The target was penicillin-binding protein 1C from Enterobacteriaceae.

Target sequence: MPAASDHCPPLQGNDAAPLMLSGVRDGAVIRQLPGQENVTLPVSTTGGKGRRWWFLNGEPVNGENNRLSLLLNIAGRYQLVVMDESGLVAAVNFELIR

Starting antibody Fv, numbered sequentially along each chain: VH: QVQLQESGPGLVKPSQTLSLTCSFSGFSLNTGDILVGWIRQPSGKGLEWLAYIAWNVPDGYNPSLKSRLTISKDTSKNQVSLKITSVTAADTAVYFCARSNVLGIGYWGQGTLVTVSS VL: DIQMTQSTSSLSASVGDRVTITCRASQRINNLLAWYQQKPGKAVKLLIYYASSLQSGVPSRFSGSGSGTDYTLTISSLQQEDFATYFCQQSQLLPFTFGQGTKLEIK

Here is the predicted structure of the unmutated complex.
């Protein structure tokens, strides 16, 4: 993978590198380990450009640049969505069980 | 009950600016991943996505039309507006206002026909 | 731009039939695909989002499947009210393009 540089060409709609989520797979089932009150799920993005906006079940959550650490303690189904400045989108559905 | 209603001029002359307004109710453009946007459909043809505006995400535009489009919002009135400059007959279409997120367009207005003709 | 191709522009079927409509993207769209129903003179209705998730209020006879570039809408037992044009749409990359539509006619 070529490294990102401070001199990136402008992206057009069909030329944009896909925004991809890492750290959780679509359809994943995550089990809370014994002795943990919370599950910390580190996720990140590759591709895309600029700032990211993150949403968990439709609610904004704070990330830092390309990275987000989710802190989860309620079992259930989750949808994580991220969008970048150019309008690229990535999403995953996953579940937390005890 | 989410509702969206388009309002437009009906008839516009070539080279003029087309102005559309979407008035919505049952939600506010001040939370979550809500987008409000515009899609058009020329008679007997497919759907063409135009633009969206959101509360805390940058506006999105169809790149092929971006130089002629302006989307704006008035959150106190629950309205979103679209302007299209320098219209031609190719801009004749039914224009839909819609509420979506990035996964799908869940709520569509009924559409308003705009005809570009001298 | 990502091109969305629905290879069948129209098809005919009888009430009770199982119907499939396909949609192909010109590049991978990672399940960011929705299906819509349009009837003449009526507002467009979302059926399926994220490739396979059924929108609230949509009958369970509708289902979506696929991955990568190839996606399918299935109606398991066609009803009289299902005659319409069906569109797919990708939301991986702006502009969020639609397929050209598949008109479903019921005998």
């Amino acid at each position: 993978m070529p490294a990102a540089s401070d001199h990136c060409p402008p992206l057009q709609g069909n030329d944009a590198a896909p925004l991809m989520l890492s750290g959780v797979r679509d359809g994943a089932v995550i089990r809370q380990l014994p002795g943990q009150e919370n599950v910390t799920l580190p996720v990140s993005t590759t591709g895309g450009k600029g700032r990211r906006w993150w949403f968990l079940n439709g609610e904004p959550v704070n990330g830092e640049n390309n990275r987000l650490s989710l802190l989860l303690n309620i079992a259930g189904r989750y949808q994580l969505v991220v969008m970048d400045e150019s309008g690229l989108v990535a999403a995953v559905n996953f579940e937390l069980i005890r | 009950q989410v509702q969206l209603q388009e309002s437009g001029p009906g008839l516009v002359k070539p080279s003029q600016t087309l102005s559309l307004t979407c008035s919505f109710s049952g939600f506010s453009l001040n939370t979550g991943d809500i987008l409000v946007g515009w899609i058009r459909q020329p008679s007997g043809k497919g759907l063409e996505w135009l633009a969206y505006i959101a509360w805390n995400v940058p506006d999105g535009y169809n790149p092929s039309l971006k130089s002629r489009l302006t989307i704006s919002k008035d959150t106190s009135k629950n309205q979103v507006s679209l302007k299209i400059t320098s219209v031609t007959a190719a801009d004749t279409a039914v224009y839909f206002c819609a509420r979506s997120n990035v996964l799908g367009i869940g709520y569509w207005g009924q559409g308003t026909l705009v005809t570009v003709s001298s | 731009d990502i091109q969305m191709t629905q290879s069948t522009s129209s098809l005919s079927a009888s009430v009770g039939d199982r119907v499939t409509i396909t949609c192909r993207a010109s590049q991978r769209i990672n399940n960011l695909l929705a299906w819509y129903q349009q009837k003449p003179g009526k507002a467009v209705k979302l059926l399926i989002y994220y490739a396979s998730s059924l929108q609230s209020g949509v009958p369970s006879r509708f289902s979506g499947s696929g991955s990568g570039t190839d996606y399918t809408l299935t109606i398991s037992s066609l009803q009289q009210e299902d005659f319409a044009t069906y569109f797919c749409q990708q939301s991986q990359l702006l502009p969020f393009t639609f397929g050209q539509g598949t008109k479903l006619e019921i005998k």

Nothing here was measured, and every structure and effect on binding is a prediction.

The first mutant carried heavy V57W in CDR-H2. What Val57 touched was unknown, because the starting design could not be placed reliably on the target. Predicted affinity increased, and the mutation was kept. Trp57 lay against Trp53 and Phe55 on a target strand, where its broad ring probably helped settle the binder by covering aromatic surface.

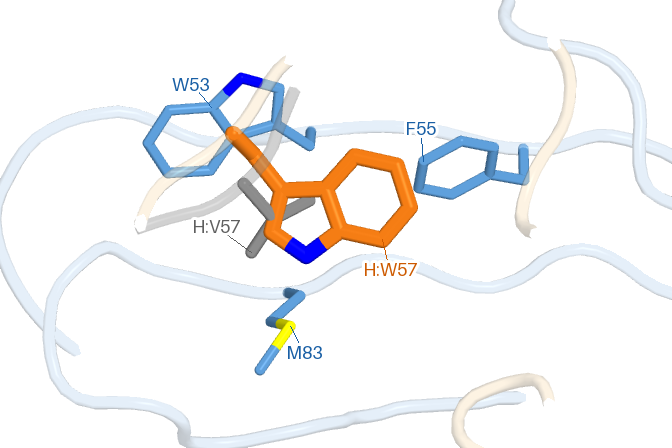
Heavy V57W near target Trp53, Phe55 and Met83, with the old side chain gray, the new one orange and target residues blue. Throughout, dashed lines are the polar contacts of just the one model drawn; the text goes by what most predictions agree on, which may be fewer bonds.

Light Y49F removed the hydroxyl from a framework tyrosine that only grazed target Gln79. It left the binder less sticky, as modelled, than the best design so far and was dropped. Phe49 brushed Gln79 just as lightly, so the contacts did not explain the decline.

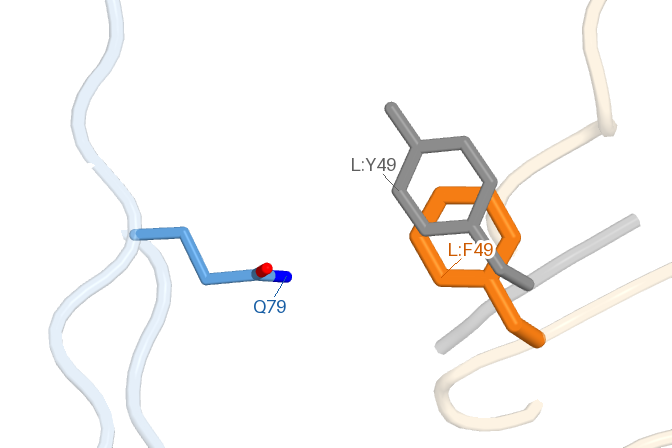
Light Y49F beside target Gln79.

Heavy L103I changed a CDR-H3 leucine that rested on the target strand residues Gln79 and Val81. The predicted result was far worse, and Leu103 stayed. The mutant had no dependable binding position. Isoleucine has the same size and similar hydrophobicity but branches closer to the backbone, which suggested that shape mattered here, either for fitting the strand or for holding the loop's conformation.

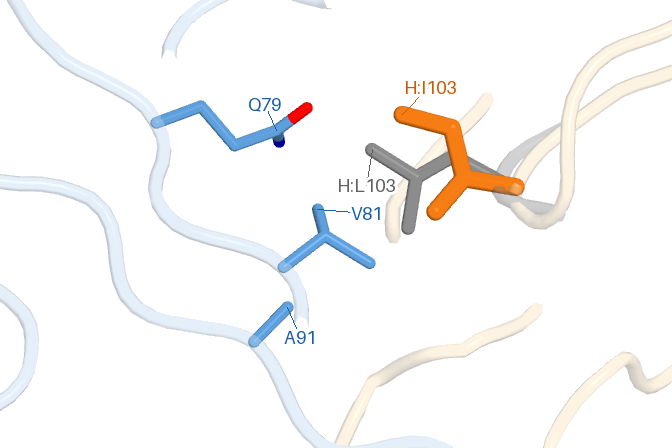
Heavy L103I with target Gln79, Val81 and Ala91.

Heavy D33S shortened a CDR-H1 aspartate that lay against target Phe55 and Gly58 and shared a backbone-to-backbone hydrogen bond with Gly58. Expected affinity was greatly reduced, and the mutation was discarded. The complex could no longer be modelled with confidence. Serine can in principle make the same backbone bond, so the aspartate side chain probably contributed through its packing or by shaping the loop.

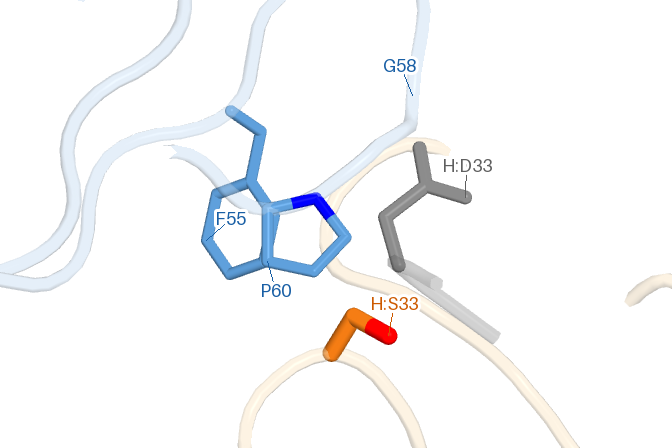
Heavy D33S with target Phe55, Gly58 and Pro60.

Light Y49N put a small amide in place of the framework tyrosine that skimmed target Gln79. Computed affinity was about level with the best design so far, which kept Tyr49. Asn49 made no lasting contact with the target. The light touch on Gln79 thus appeared dispensable, although why asparagine was tolerated when phenylalanine was not remained unclear.

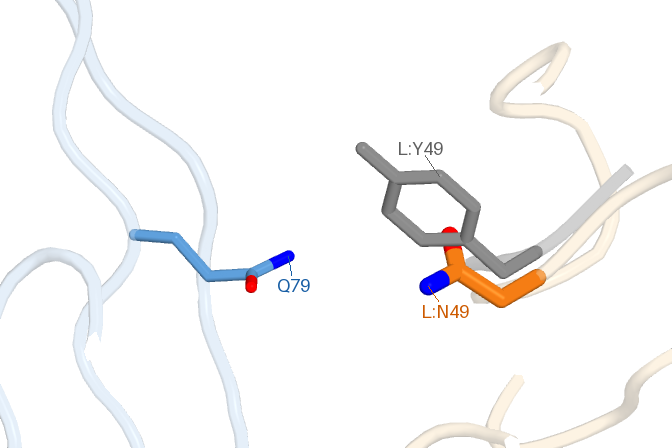
Light Y49N beside target Gln79.

Light Y50E replaced a CDR-L2 tyrosine that sat against target Asp26, Ala91 and Asn93 and hydrogen-bonded to Asp26 and the backbone of Ala91. This mutant was predicted to associate less readily than the best design so far and was set aside. Glu50 hydrogen-bonded to target Gln79 and Asn93 instead. Those bonds apparently did not repay the loss of the tyrosine's packing and bonds, and a negative charge near Asp26 may have added to the cost.

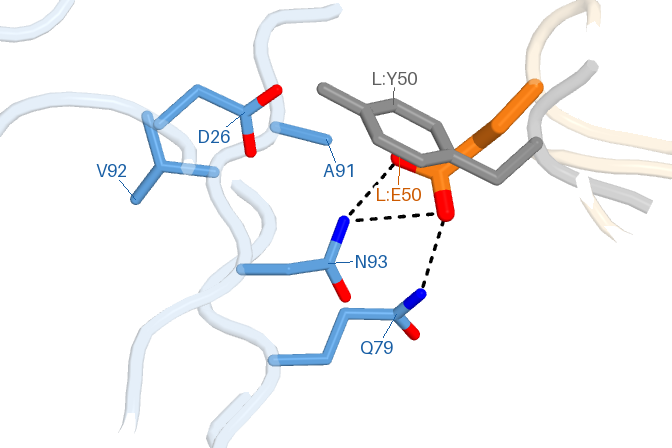
Light Y50E among target Asp26, Gln79, Ala91, Val92 and Asn93.

Heavy V102L lengthened a CDR-H3 valine that touched target Met83 and Val89. Predicted affinity increased greatly, and this mutant, which also carried heavy Trp57, became the best design so far. Leu102 kept both contacts and reached target Phe55 and Val81 as well, while light Leu94 gained contact with Met83. The longer side chain probably filled the hydrophobic patch across these strands more completely.

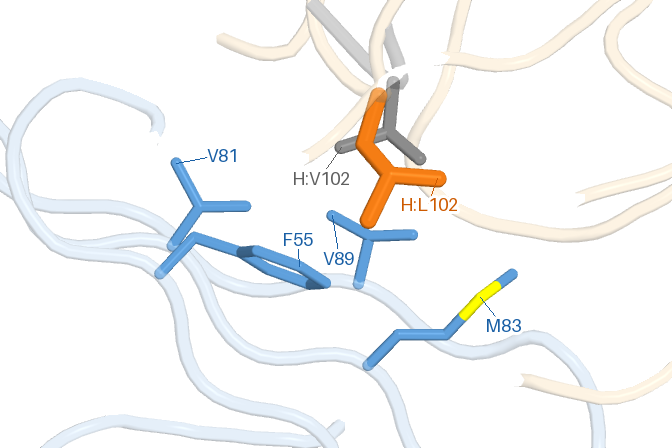
Heavy V102L with target Phe55, Val81, Met83 and Val89.

Light Q92L altered a CDR-L3 glutamine that hydrogen-bonded to the backbone of target Val89 through both its own backbone and its side chain. The modelled binder became far less sticky, so Gln92 was retained. Leu92 preserved only the backbone bond. Nearby, light Leu94 lost its packing with target Met83 and its backbone bond to target Gly87, and light Phe96 came away from Val89. The glutamine amide, whose bonding leucine cannot reproduce, likely held this loop in register with the target strand.

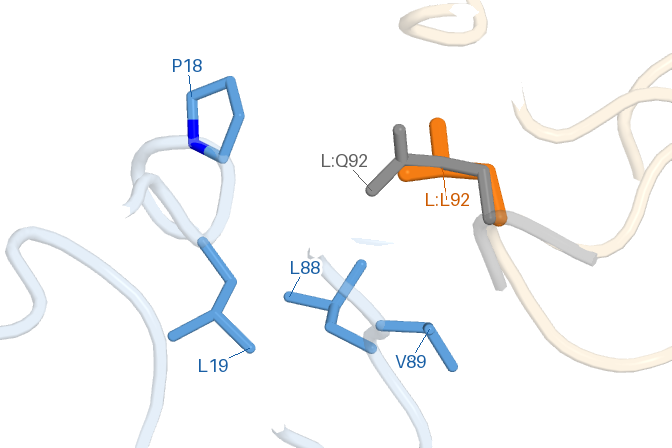
Light Q92L with target Pro18, Leu19, Leu88 and Val89.

Heavy D33V placed a branched, nonpolar residue where the aspartate met target Phe55 and Gly58. In short, the prediction was much worse, and the mutation was not kept. No reliable arrangement of the complex emerged. Hydrophobicity might seem suited to a site beside phenylalanine, but valine, like serine, apparently could not supply the aspartate's fit or its influence on the loop.

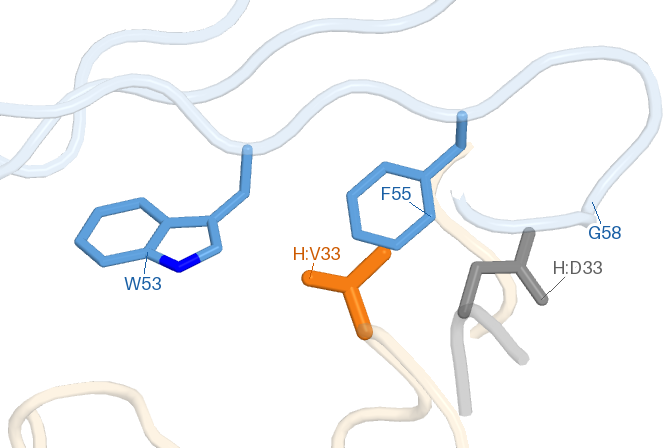
Heavy D33V, laid onto the earlier design's pose, with target Trp53, Phe55 and Gly58.

Heavy W57V/light S53T returned valine to the position where tryptophan covered target Trp53 and Phe55, and changed a CDR-L2 serine that had no persistent target contact. Expected affinity improved, and both mutations were carried forward. Val57 touched the same two aromatic residues, while Thr53 found no steady partner on the target. Heavy Asn56 gained contact with target Phe55, and heavy Tyr52 lost contact with target Met83. With heavy Leu102 already reaching Phe55, a large ring at position 57 may no longer have been needed, but neither mutation could be credited alone.

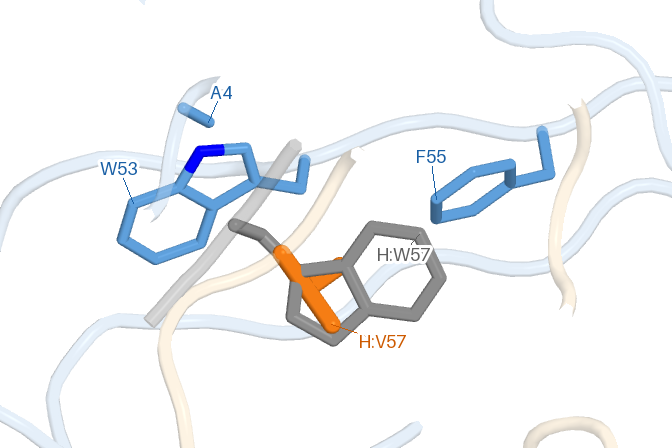
Heavy W57V with target Ala4, Trp53 and Phe55, the old binder laid onto the new pose.

Heavy D33G removed the side chain of the aspartate that packed against target Phe55 and Gly58. Computed affinity went sharply down, and Asp33 stayed. Gly33 only skimmed target Phe55, Gly58 and Pro60, without the backbone bond to Gly58. The binder shifted, and heavy Asn56 lost Phe55. Together with the serine and valine results, this suggested that aspartate helped position CDR-H1 for its backbone bond.

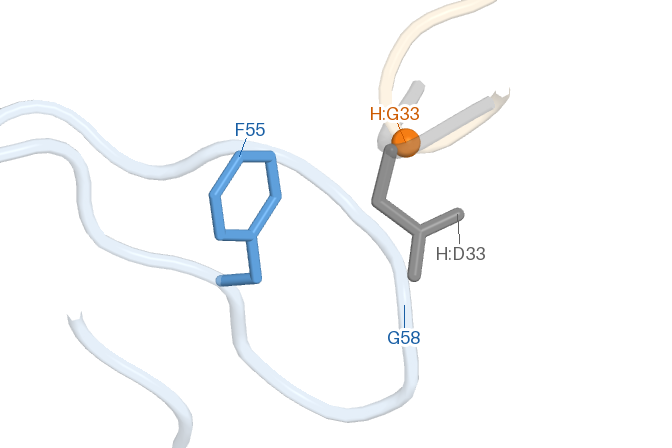
Heavy D33G with target Phe55 and Gly58, the old binder laid onto the new pose.

Heavy D59F replaced a CDR-H2 aspartate that leaned on Pro10 in a target loop and formed a backbone-to-backbone hydrogen bond with the adjacent Leu11. The mutant was predicted to associate far less readily than the best design so far and was discarded. Phe59 made no stable target contact, the binder moved, and heavy Val57 separated from target Phe55. The bulky ring probably could not be accommodated while the two backbones stayed paired.

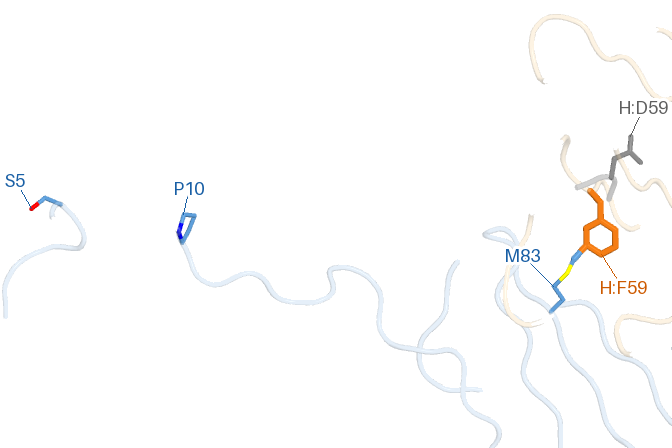
Heavy D59F with target Ser5, Pro10 and Met83.

Heavy V57M/L102F enlarged two hydrophobic residues. Val57 touched target Trp53 and Phe55, while Leu102 at this stage touched Phe55, Val81 and Met83. Predicted affinity decreased greatly, and neither mutation was kept. Met57 retained its partners, and Phe102 retained its own and added target Val89, but heavy Asn56 lost Phe55. Crowding around Phe55 was one possible cause, although the contacts explained little of so large a drop and did not show which mutation was responsible.

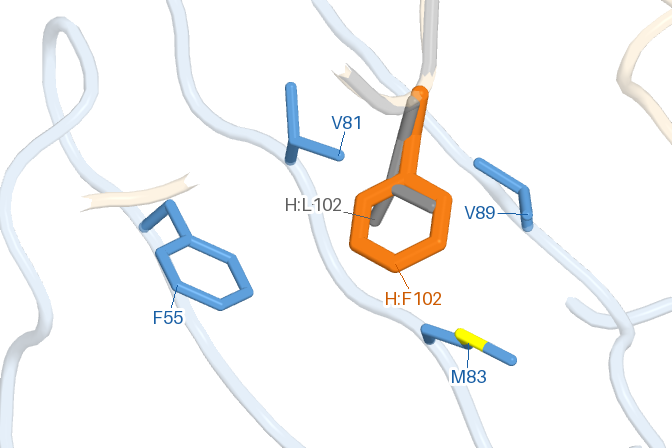
Heavy L102F with target Phe55, Val81, Met83 and Val89.

Heavy Y61L/light L32F changed both chains. Tyr61 in CDR-H2 rested on target Pro10 and paired its backbone with that of Leu11, while Leu32 in CDR-L1 touched target Val89. The pair made the modelled binder much less sticky and was dropped. Phe32 spread over target Val89, Ala90 and Ala91, but Leu61 had no lasting hold on the target. As the binder shifted, light Tyr50 lost its packing with target Asn93, and light Leu94 lost target Met83 and its backbone bond to Gly87. Either losing the heavy-chain ring or adding light-chain bulk could have displaced the interface.

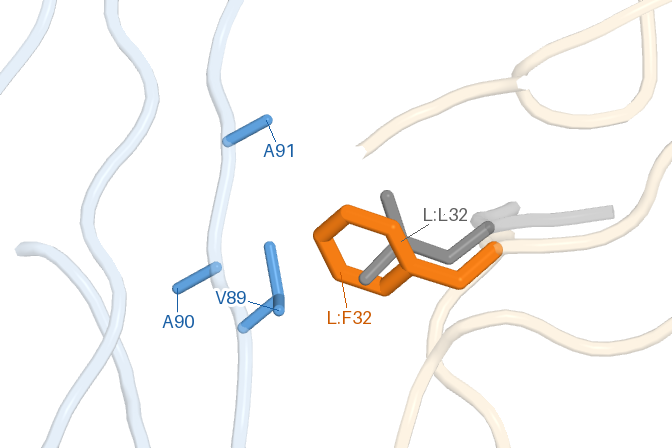
Light L32F with target Val89, Ala90 and Ala91.

Heavy V57L/G60W added bulk at two CDR-H2 sites, the valine against target Trp53 and Phe55 and a glycine that just brushed target Leu11. The predicted verdict was far worse, and the best design so far stood. The mutant could not be placed with any certainty, so its contacts were unknown. Tryptophan between heavy Asp59 and Tyr61 may have distorted their backbone pairing with the target, though Leu57 could also have contributed.

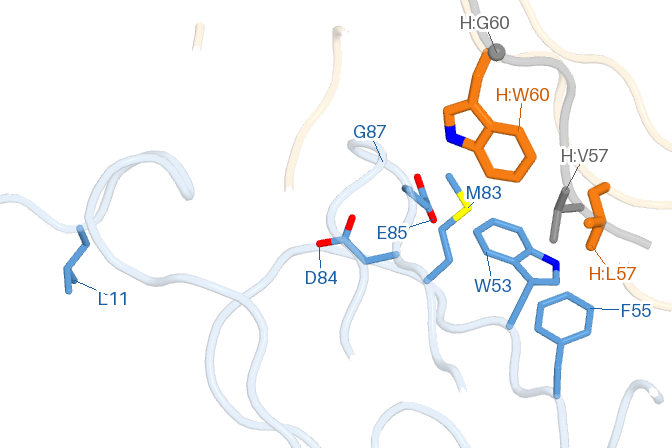
Heavy V57L/G60W among target residues including Leu11, Trp53, Phe55 and Met83.

Heavy L103N put a polar amide in place of the leucine lying on target Gln79 and Val81. Expected affinity was reduced, and the leucine was retained. Asn103 hydrogen-bonded to Gln79, but the packing was gone and the binder shifted. The new bond seemed a poor exchange for covering Val81. Since isoleucine had also fared badly, the site appeared to favor leucine's shape as well as its nonpolar character.

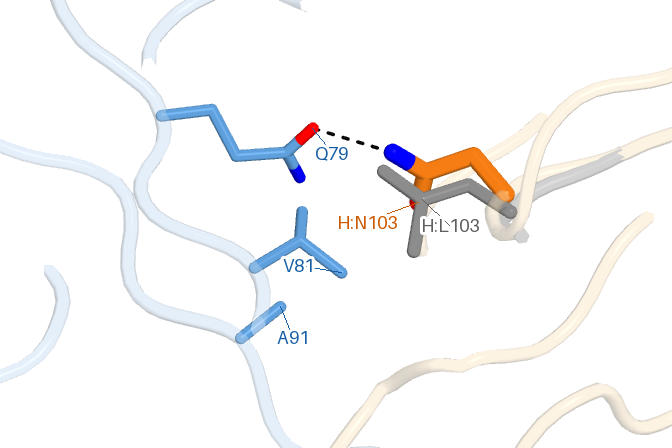
Heavy L103N with target Gln79, Val81 and Ala91.

The best design overall was the heavy W57V/light S53T mutant. Because heavy position 57 had returned to valine, it differed from the start only by heavy V102L and light S53T. It was predicted to bind far better than the start, with a confidently modelled interface.

Its sequence: VH: QVQLQESGPGLVKPSQTLSLTCSFSGFSLNTGDILVGWIRQPSGKGLEWLAYIAWNVPDGYNPSLKSRLTISKDTSKNQVSLKITSVTAADTAVYFCARSNLLGIGYWGQGTLVTVSS VL: DIQMTQSTSSLSASVGDRVTITCRASQRINNLLAWYQQKPGKAVKLLIYYASTLQSGVPSRFSGSGSGTDYTLTISSLQQEDFATYFCQQSQLLPFTFGQGTKLEIK

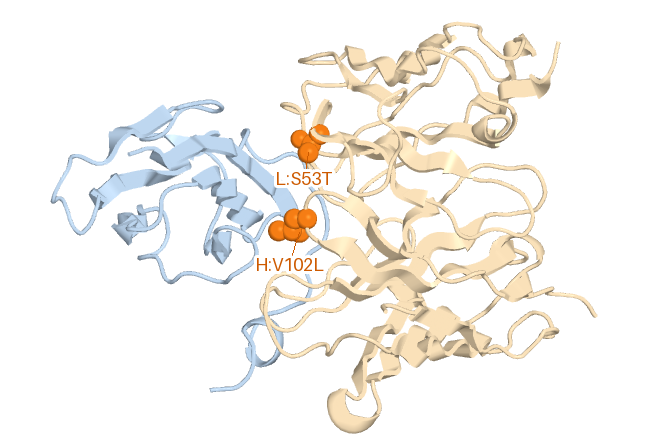
The whole final complex, with the target pale blue, the binder pale orange and side chains that differ from the start as orange spheres.

The predictions favored covering the target's hydrophobic strands with nonpolar side chains of moderate size: heavy Leu102 on Phe55, Val81 and Met83, heavy Leu103 on Gln79 and Val81, and heavy Val57 on Trp53 and Phe55, where tryptophan also served. Leucine at 102 gave the largest gain attributable to one mutation. Light Leu32, Leu93, Leu94 and Phe96 extended this cover around target Met83 and Gly87 to Val89, although none was tested alone.

Around that patch, the predictions favored residues that combined close fit with hydrogen bonds, mostly to the target's backbone. These were heavy Asp33 at Gly58, heavy Asp59 and Tyr61 at Pro10 and Leu11, the amide of light Gln92 at Val89, and the ring and hydroxyl of light Tyr50 at Asp26 and Ala91.

The predictions went against replacing those anchors, and against isoleucine or asparagine at heavy 103 and phenylalanine at light 49. Extra bulk at heavy 60, at light 32 or beyond leucine at heavy 102 was also suspect, though seen only in double mutants. Overall, they favored filling hydrophobic space only as far as the surrounding hydrogen bonds and packing stayed in place.